# Editing a minibinder against an archaeal nickel-responsive regulator

The surface this binder covered has two parts: one face of a helix, and a neighboring strand whose backbone offers hydrogen bonds. It belongs to a putative nickel-responsive regulator from Archaea, and it mixes histidines with greasy and charged side chains.

Target sequence: MPKETTRVSLTLPEELLKKIDKVVKTGDYSSRSKAVRDALRDFLANHKWRGELSGKVFGAIILVYDHDTPDLVNKLLDIQHGFRSLINSVQHLHVSESDCLETLIIQGDSEKVRELVNKLKSLRGVKQVKLTTVGK

Starting minibinder, 67 residues: SRLRRAIRQQRANIRYQERILRLYIRPYRYYRYRSPDSARYWAFLVRNQIRQIRFYRRYLRSLLRQL

The binder's first helix reached the target's Tyr65, His67, Leu77, His92 and His94. Its second met the target's His81 and Arg84 and followed the strand from Asn88 to Leu93.

All structures here were computed, and every effect on binding came from calculation rather than experiment. A script built each candidate by editing the parent sequence, the best design up to that point, and the two were then compared.

## I20E/N48F

The binder's Ile20 rested against the target's His92, and its Asn48 hydrogen-bonded to the backbone of the target's Val90. I20E/N48F left the predicted hold far looser, and the starting sequence was kept. No reliable bound arrangement emerged, so there were no new contacts to read. Putting a charge in a packed spot or removing a backbone bond could each have been costly.

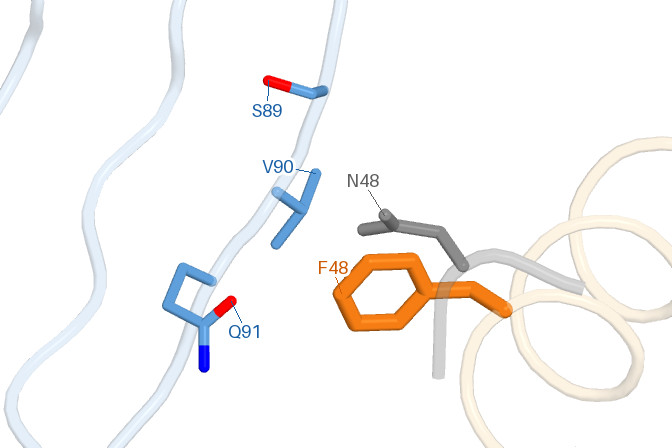
N48F near the target's Ser89, Val90 and Gln91, with the old side chain gray, the new one orange and target residues blue. Dashes in these pictures mark polar contacts in a single prediction; the text follows the consensus of the predictions, so the two can differ.

## Y24K/Y41F

The binder's Tyr24 lay against the target's Leu77 and His92, hydrogen-bonding to the latter, while Tyr41 lay against the target's His81 and Arg84. In the calculation, Y24K/Y41F appeared to boost binding, and it became the parent sequence.

Lys24 kept the Leu77 contact and the bond to His92. Phe41 added the target's Gln80 and Ile87, and the binder's Leu23 met the target's Val73. A ring without a hydroxyl may have settled more fully into this partly greasy site, though either edit could have supplied the gain.

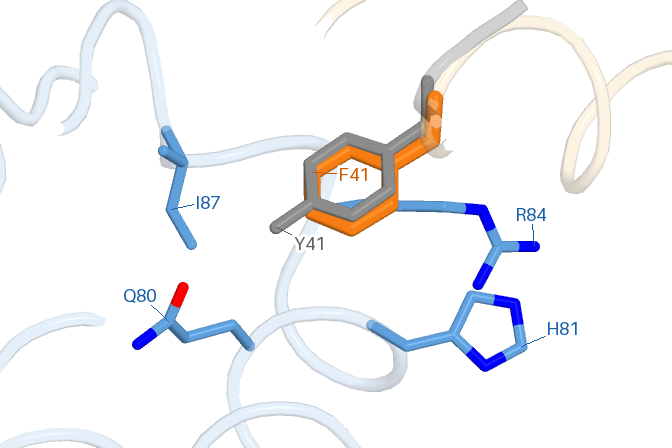
Y41F among the target's Gln80, His81, Arg84 and Ile87.

## Q17E/F41Y

The binder's Gln17 touched the target's His92 and bonded to its backbone; Phe41 nestled among the target's Gln80, His81, Arg84 and Ile87. Q17E/F41Y weakened predicted binding and was dropped.

Glu17 bonded to the target's His92 and His94 side chains but lost the backbone bond, plausibly because a carboxylate has no hydrogen to donate. Tyr41 gave up Ile87, and the binder's Asn13 and Tyr16 lost their hydrogen bonds too.

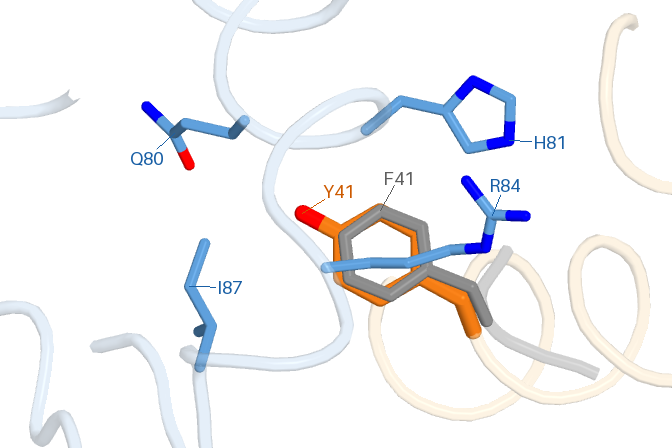
F41Y beside the target's Gln80, His81, Arg84 and Ile87.

## I20V/L23W

The binder's Ile20 touched the target's Val73 and His92, and Leu23 also leaned on Val73. I20V/L23W left the modelled grip looser and was set aside. The shorter Val20 reached only His92, while Trp23 spanned the target's Val73 and Asn74. Extra bulk at one position apparently did not replace reach at the other.

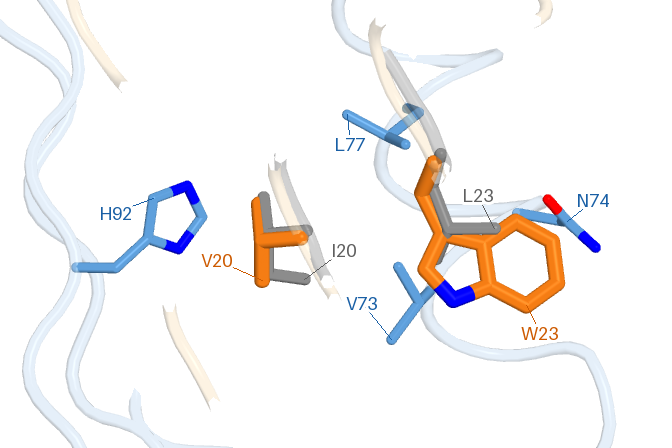
I20V/L23W with the target's Val73, Asn74, Leu77 and His92.

## A12K/Y31W

The binder's Ala12 only grazed the target's His94, and Tyr31 sat against the target's His81. By prediction, A12K/Y31W appeared neutral, so the parent sequence stayed. Lys12 formed a salt bridge with the target's Glu97, and Trp31 took over the His81 contact. An ion pair at the rim may earn little because water competes for both charges.

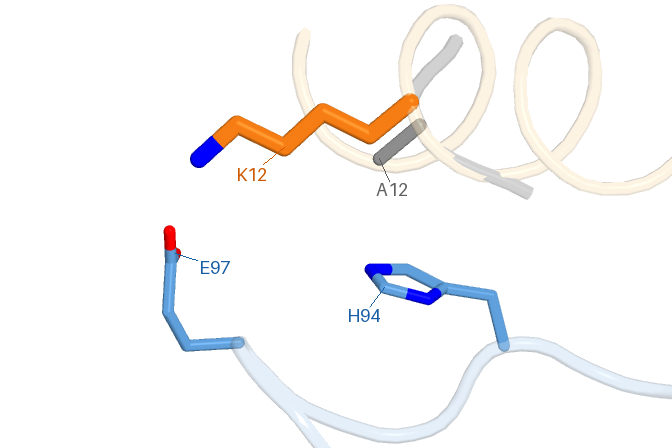
A12K near the target's His94 and Glu97.

## Y16H/F41Y

The binder's Tyr16 hydrogen-bonded to the target's Tyr65 and lay against its His67, His94 and Cys100. Phe41 held its site between the target's Gln80 and Ile87. Y16H/F41Y greatly weakened computed binding and was rejected.

His16 lost Tyr65 and Cys100, probably for lack of length. Tyr41 kept only the target's His81 and Arg84, and the binder's Lys24 stopped bonding to the target's His92.

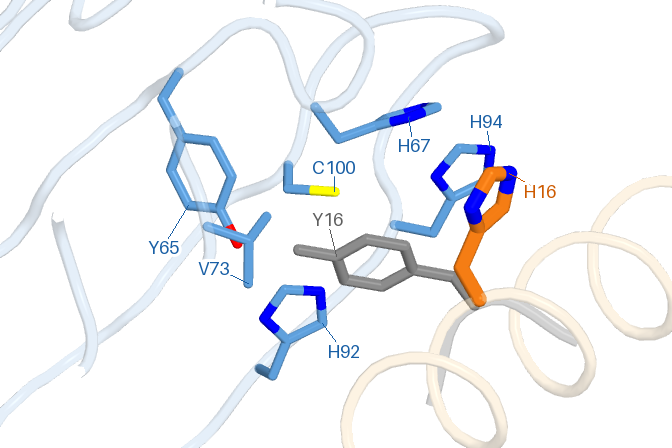
Y16H amid the target's Tyr65, His67, Val73, His92, His94 and Cys100.

## Q17V/F41L

The binder's Gln17 bonded to the backbone of the target's His92, and Phe41 covered the target's Gln80, His81, Arg84 and Ile87. Q17V/F41L left the expected hold much looser and went no further. The complex could not be modelled with confidence. Valine's side chain cannot hydrogen-bond and leucine lacks a flat ring, but neither loss could be singled out.

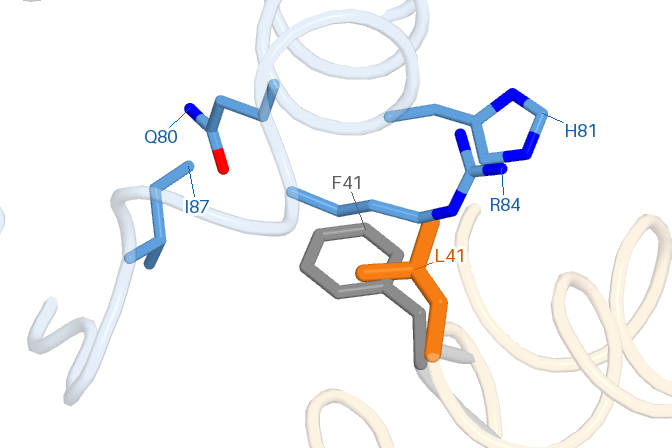
F41L laid onto the earlier design's pose, with the target's Gln80, His81, Arg84 and Ile87.

## P27R/Y31W

The binder's Pro27 had no lasting contact with the target, while Tyr31 touched the target's His81. In the model, P27R/Y31W appeared to improve binding, and both edits were carried forward.

Arg27 engaged the target's helix, bonding to the side chain and backbone of Asn74, lying along Leu77 and forming a salt bridge with Asp78. Arginine's greasy stem and charged tip suit such a patch. Trp31 simply kept His81 and had been part of a neutral pair earlier, so Arg27 was the likelier contributor, although it was never tested alone.

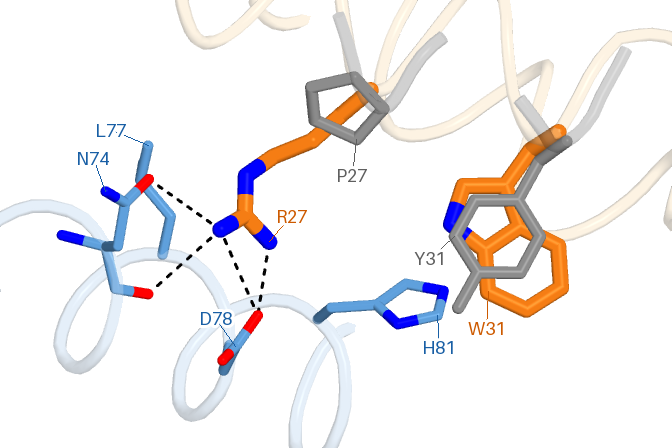
P27R/Y31W with the target's Asn74, Leu77, Asp78 and His81.

## D37W/N48S

The binder's Asp37 formed a salt bridge with the target's Arg84, and Asn48 had no consistent contact in this parent sequence. D37W/N48S left predicted binding essentially unchanged and was not adopted. Trp37 lay against the target's Arg84 and Ser85, while Ser48 just brushed its Val90. Ring packing may have stood in for the ion pair.

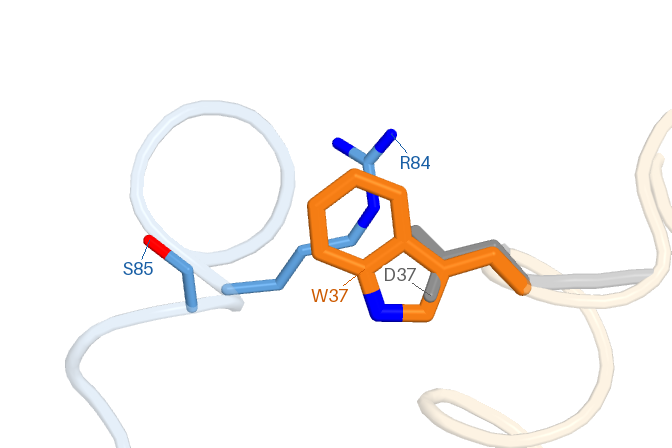
D37W beside the target's Arg84 and Ser85.

## K24E/L45R

The binder's Lys24 touched the target's Leu77 and bonded to its His92; Leu45 rested on the target's Val90. K24E/L45R left the computed hold about as it was, and the parent sequence remained.

Glu24 hardly reached His92, but Arg45 kept Val90 and bonded to the target's Gln80. The binder's Gln49 picked up a bond to His92, while its Ile20 and Phe41 each shed some packing. Gains and losses may have cancelled.

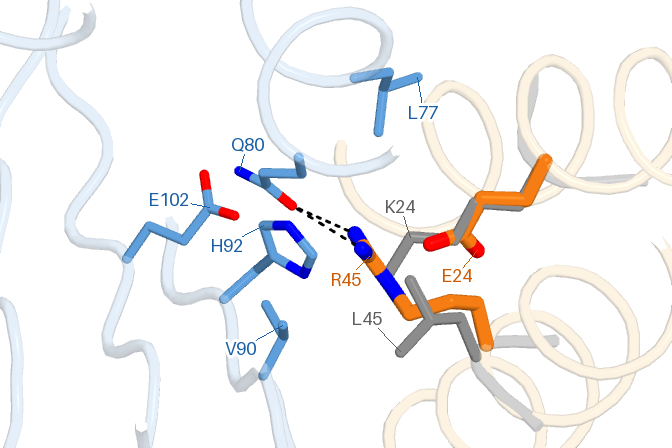
K24E/L45R with the target's Leu77, Gln80, Val90, His92 and Glu102.

## Y16S/F41L

The binder's Tyr16 spanned the target's Tyr65, His67, His94 and Cys100, and Phe41 reached from the target's Gln80 to Ile87. According to the prediction, Y16S/F41L appeared to compromise binding severely, and it was discarded.

Ser16 bonded to the target's His92 but kept only His94 of the old partners. Leu41 lost Gln80 and Ile87, and the binder's Arg19, Lys24 and Leu45 lost contacts as well. Removing both rings probably left the interface poorly filled.

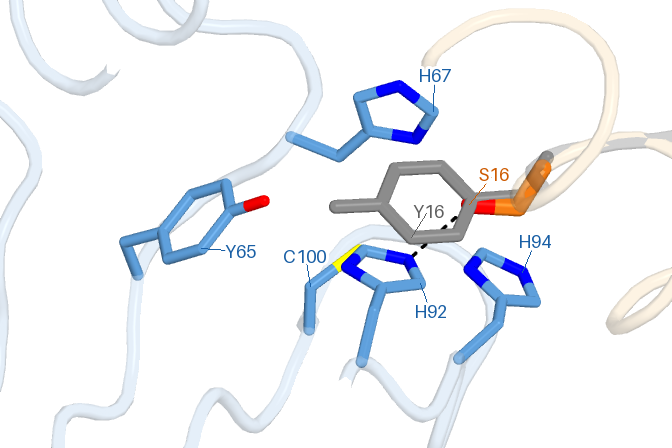
Y16S near the target's Tyr65, His67, His92, His94 and Cys100.

## F41Y/F44Y

The binder's Phe41 touched the target's Gln80, His81, Arg84 and Ile87, whereas Phe44 merely skimmed the target's Asn88 and Ser89. F41Y/F44Y made no real difference to modelled binding and was not kept.

Tyr41 lost Gln80 and Ile87, while Tyr44 bonded to the backbone of Asn88. Either that bond compensated, or tyrosine at 41 cost little and the earlier declines owed more to its partner edits.

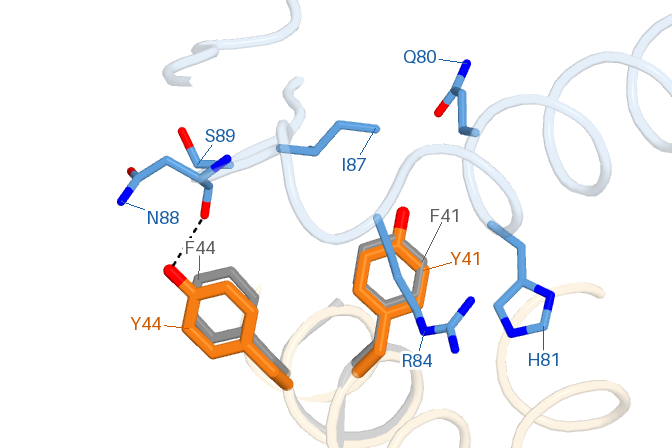
F41Y/F44Y with the target's Gln80, His81, Arg84, Ile87, Asn88 and Ser89.

## F44M/L45M

The binder's Phe44 made only glancing contact with the target's Asn88 and Ser89, and Leu45 sat on the target's Val90. F44M/L45M left the predicted hold tighter, and this candidate became the parent sequence.

Met44 settled against Asn88 and Met45 kept Val90. The binder's Gln49 gained a bond to the target's His92, while Arg19 lost one to the backbone of the target's His67. Flexible methionines may have followed the strand more closely, though the modest contact changes explained little.

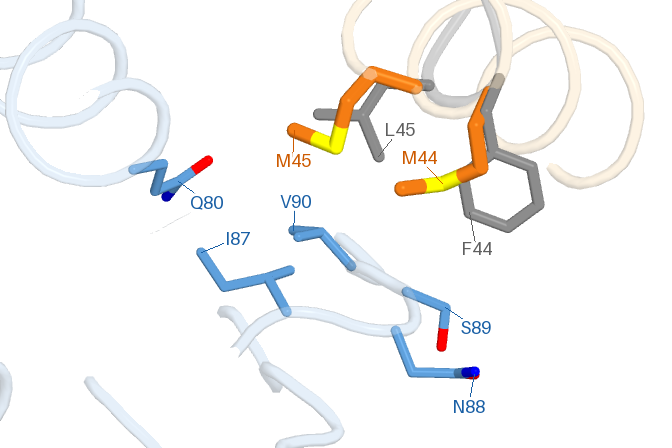
F44M/L45M along the target's Gln80, Ile87, Asn88, Ser89 and Val90.

## F41W/W42T

The binder's Phe41 occupied its site by the target's Arg84 and Ile87, and Trp42 covered the target's Leu77 and His81. In the computed comparison, F41W/W42T appeared to impair binding, and it was dropped.

Trp41 kept all of phenylalanine's partners and added backbone bonds to Arg84 and Ile87. Thr42, however, scarcely reached His81, and the binder's Met44 left the target's Asn88. Uncovering Leu77 and His81 plausibly outweighed the new bonds.

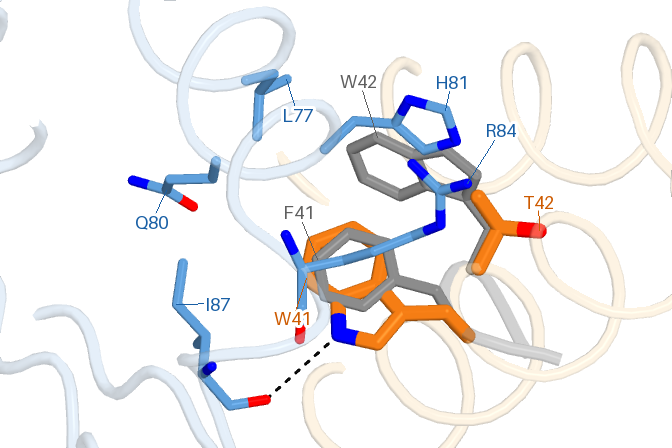
F41W/W42T with the target's Leu77, Gln80, His81, Arg84 and Ile87.

## Q17N/Q52W

The binder's Gln17 touched the target's His92 and bonded to its backbone, while Gln52 lay against the target's Gln91. Q17N/Q52W strengthened predicted binding, and both edits were retained.

Asn17 preserved the backbone bond with a shorter amide. Trp52 kept Gln91 and bonded to the backbone of the target's Val90, and the binder's Tyr56 gained bonds to Gln91 and the His92 backbone. A firmer attachment along the strand seemed to outweigh contacts lost by the binder's Ile20 and Gln49.

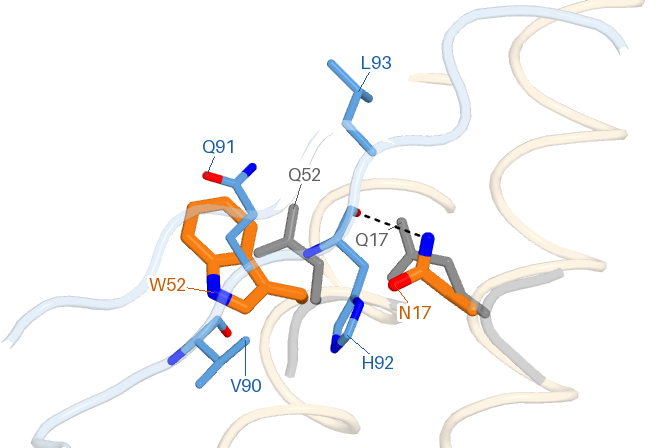
Q17N/Q52W along the target's Val90, Gln91, His92 and Leu93.

## R19H/D37S

The binder's Arg19 lightly brushed the target's His67 and Val73, and Asp37 paired with the target's Arg84. R19H/D37S left the expected grip much the same, so the parent sequence stood. His19 found no regular partner, and Ser37 hydrogen-bonded to Arg84. Again the salt bridge looked replaceable.

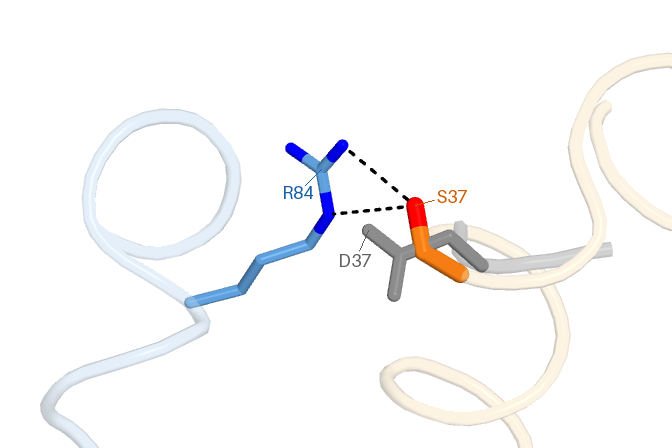
D37S next to the target's Arg84.

## L23I/S38D

The binder's Leu23 touched the target's Leu77, and Ser38 lay against and bonded to the target's His81. By calculation, L23I/S38D appeared neutral, and it was not taken up.

Ile23 only skirted the target's helix. Asp38 kept His81 and formed a salt bridge with the target's Arg84, but the binder's Asp37 lost its own. The ion pair had moved, which probably added little.

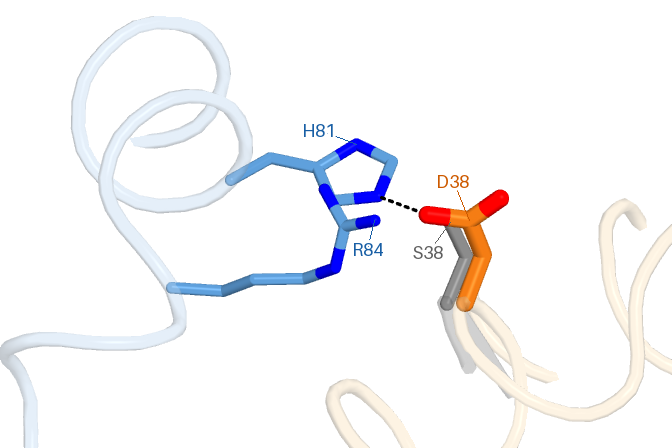
S38D with the target's His81 and Arg84.

## D37E/Q49R

The binder's Asp37 was paired with the target's Arg84, and Gln49 was only just in reach of the target's His92. D37E/Q49R sharply weakened modelled binding and was rejected.

Glu37 kept the salt bridge. Arg49 bonded to the backbone of the target's Val90 and pressed against Gln91 and His92. Meanwhile the binder's Ile20 and Lys24 lost His92, and Tyr16 lost its bond to the target's Tyr65. The arginine may have crowded out established contacts.

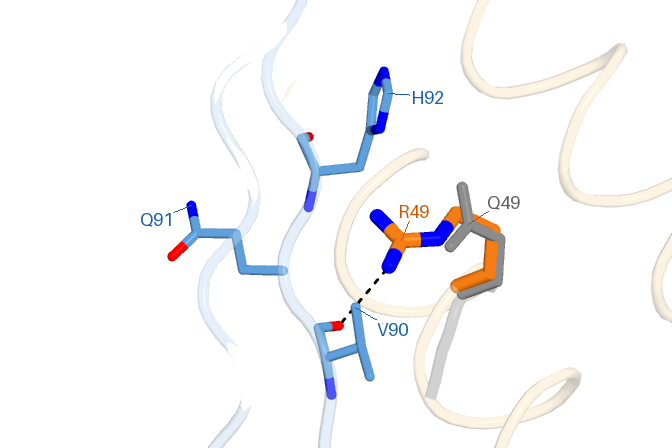
Q49R against the target's Val90, Gln91 and His92.

## F41H/Y56H

The binder's Phe41 touched the target's Gln80, His81, Arg84 and Ile87. Tyr56 lay on the target's Leu93 and bonded to Gln91 and the His92 backbone. F41H/Y56H left the predicted hold looser, and the parent sequence was kept.

His41 retained only His81 and Arg84, while His56 lost those bonds and hardly met Leu93. Histidine was probably too small and polar to substitute fully at one or both positions.

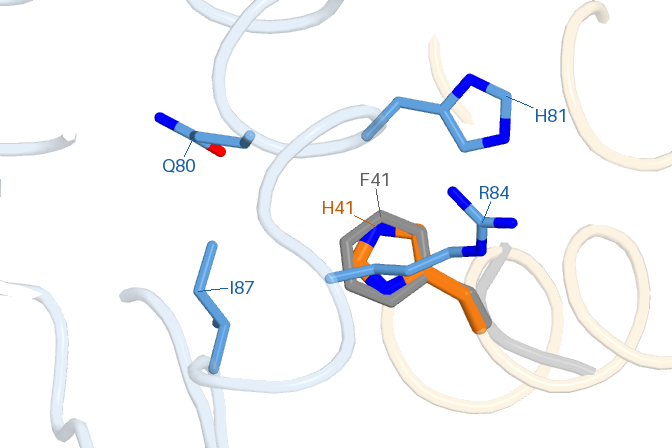
F41H among the target's Gln80, His81, Arg84 and Ile87.

## What this target wants from a binder

The best design was the Q17N/Q52W candidate, which also carried Y24K/Y41F, P27R/Y31W and F44M/L45M. Its interface was modelled with confidence, and its predicted binding was far better than that of the start.

Final sequence: SRLRRAIRQQRANIRYNERILRLKIRRYRYWRYRSPDSARFWAMMVRNQIRWIRFYRRYLRSLLRQL

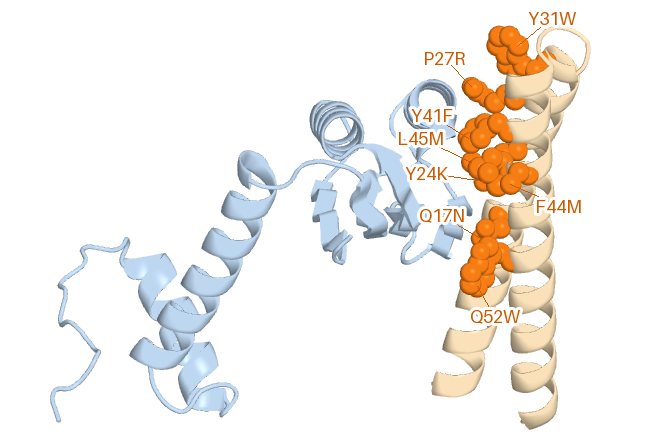
The final complex, with the target pale blue, the binder pale orange and side chains that differ from the start as orange spheres.

Because edits came in pairs, these preferences are inferences. Along the target's helix, the predictions favored arginine at binder position 27 for Asn74, Leu77 and Asp78, tryptophan at 42 over Leu77 and His81, and phenylalanine at 41 reaching Gln80 and Ile87. Tyrosine at 41 was tolerated in one pairing.

Along the target's strand, they favored side chains that can bond to backbone: an amide at binder position 17, tryptophan at 52 and tyrosine at 56, with methionines at 44 and 45 for packing. They also favored keeping the binder's Tyr16 by the target's Tyr65 and Ile20 against its His92. Binder positions 12, 19 and 37 looked more forgiving, and salt bridges at the rim brought no clear predicted gain.

The predictions argued against shrinking the binder's rings at 16, 41, 42 and 56, replacing its amide at 17 with glutamate or valine, shortening or charging Ile20, and placing phenylalanine at 48 or arginine at 49 against the target's strand.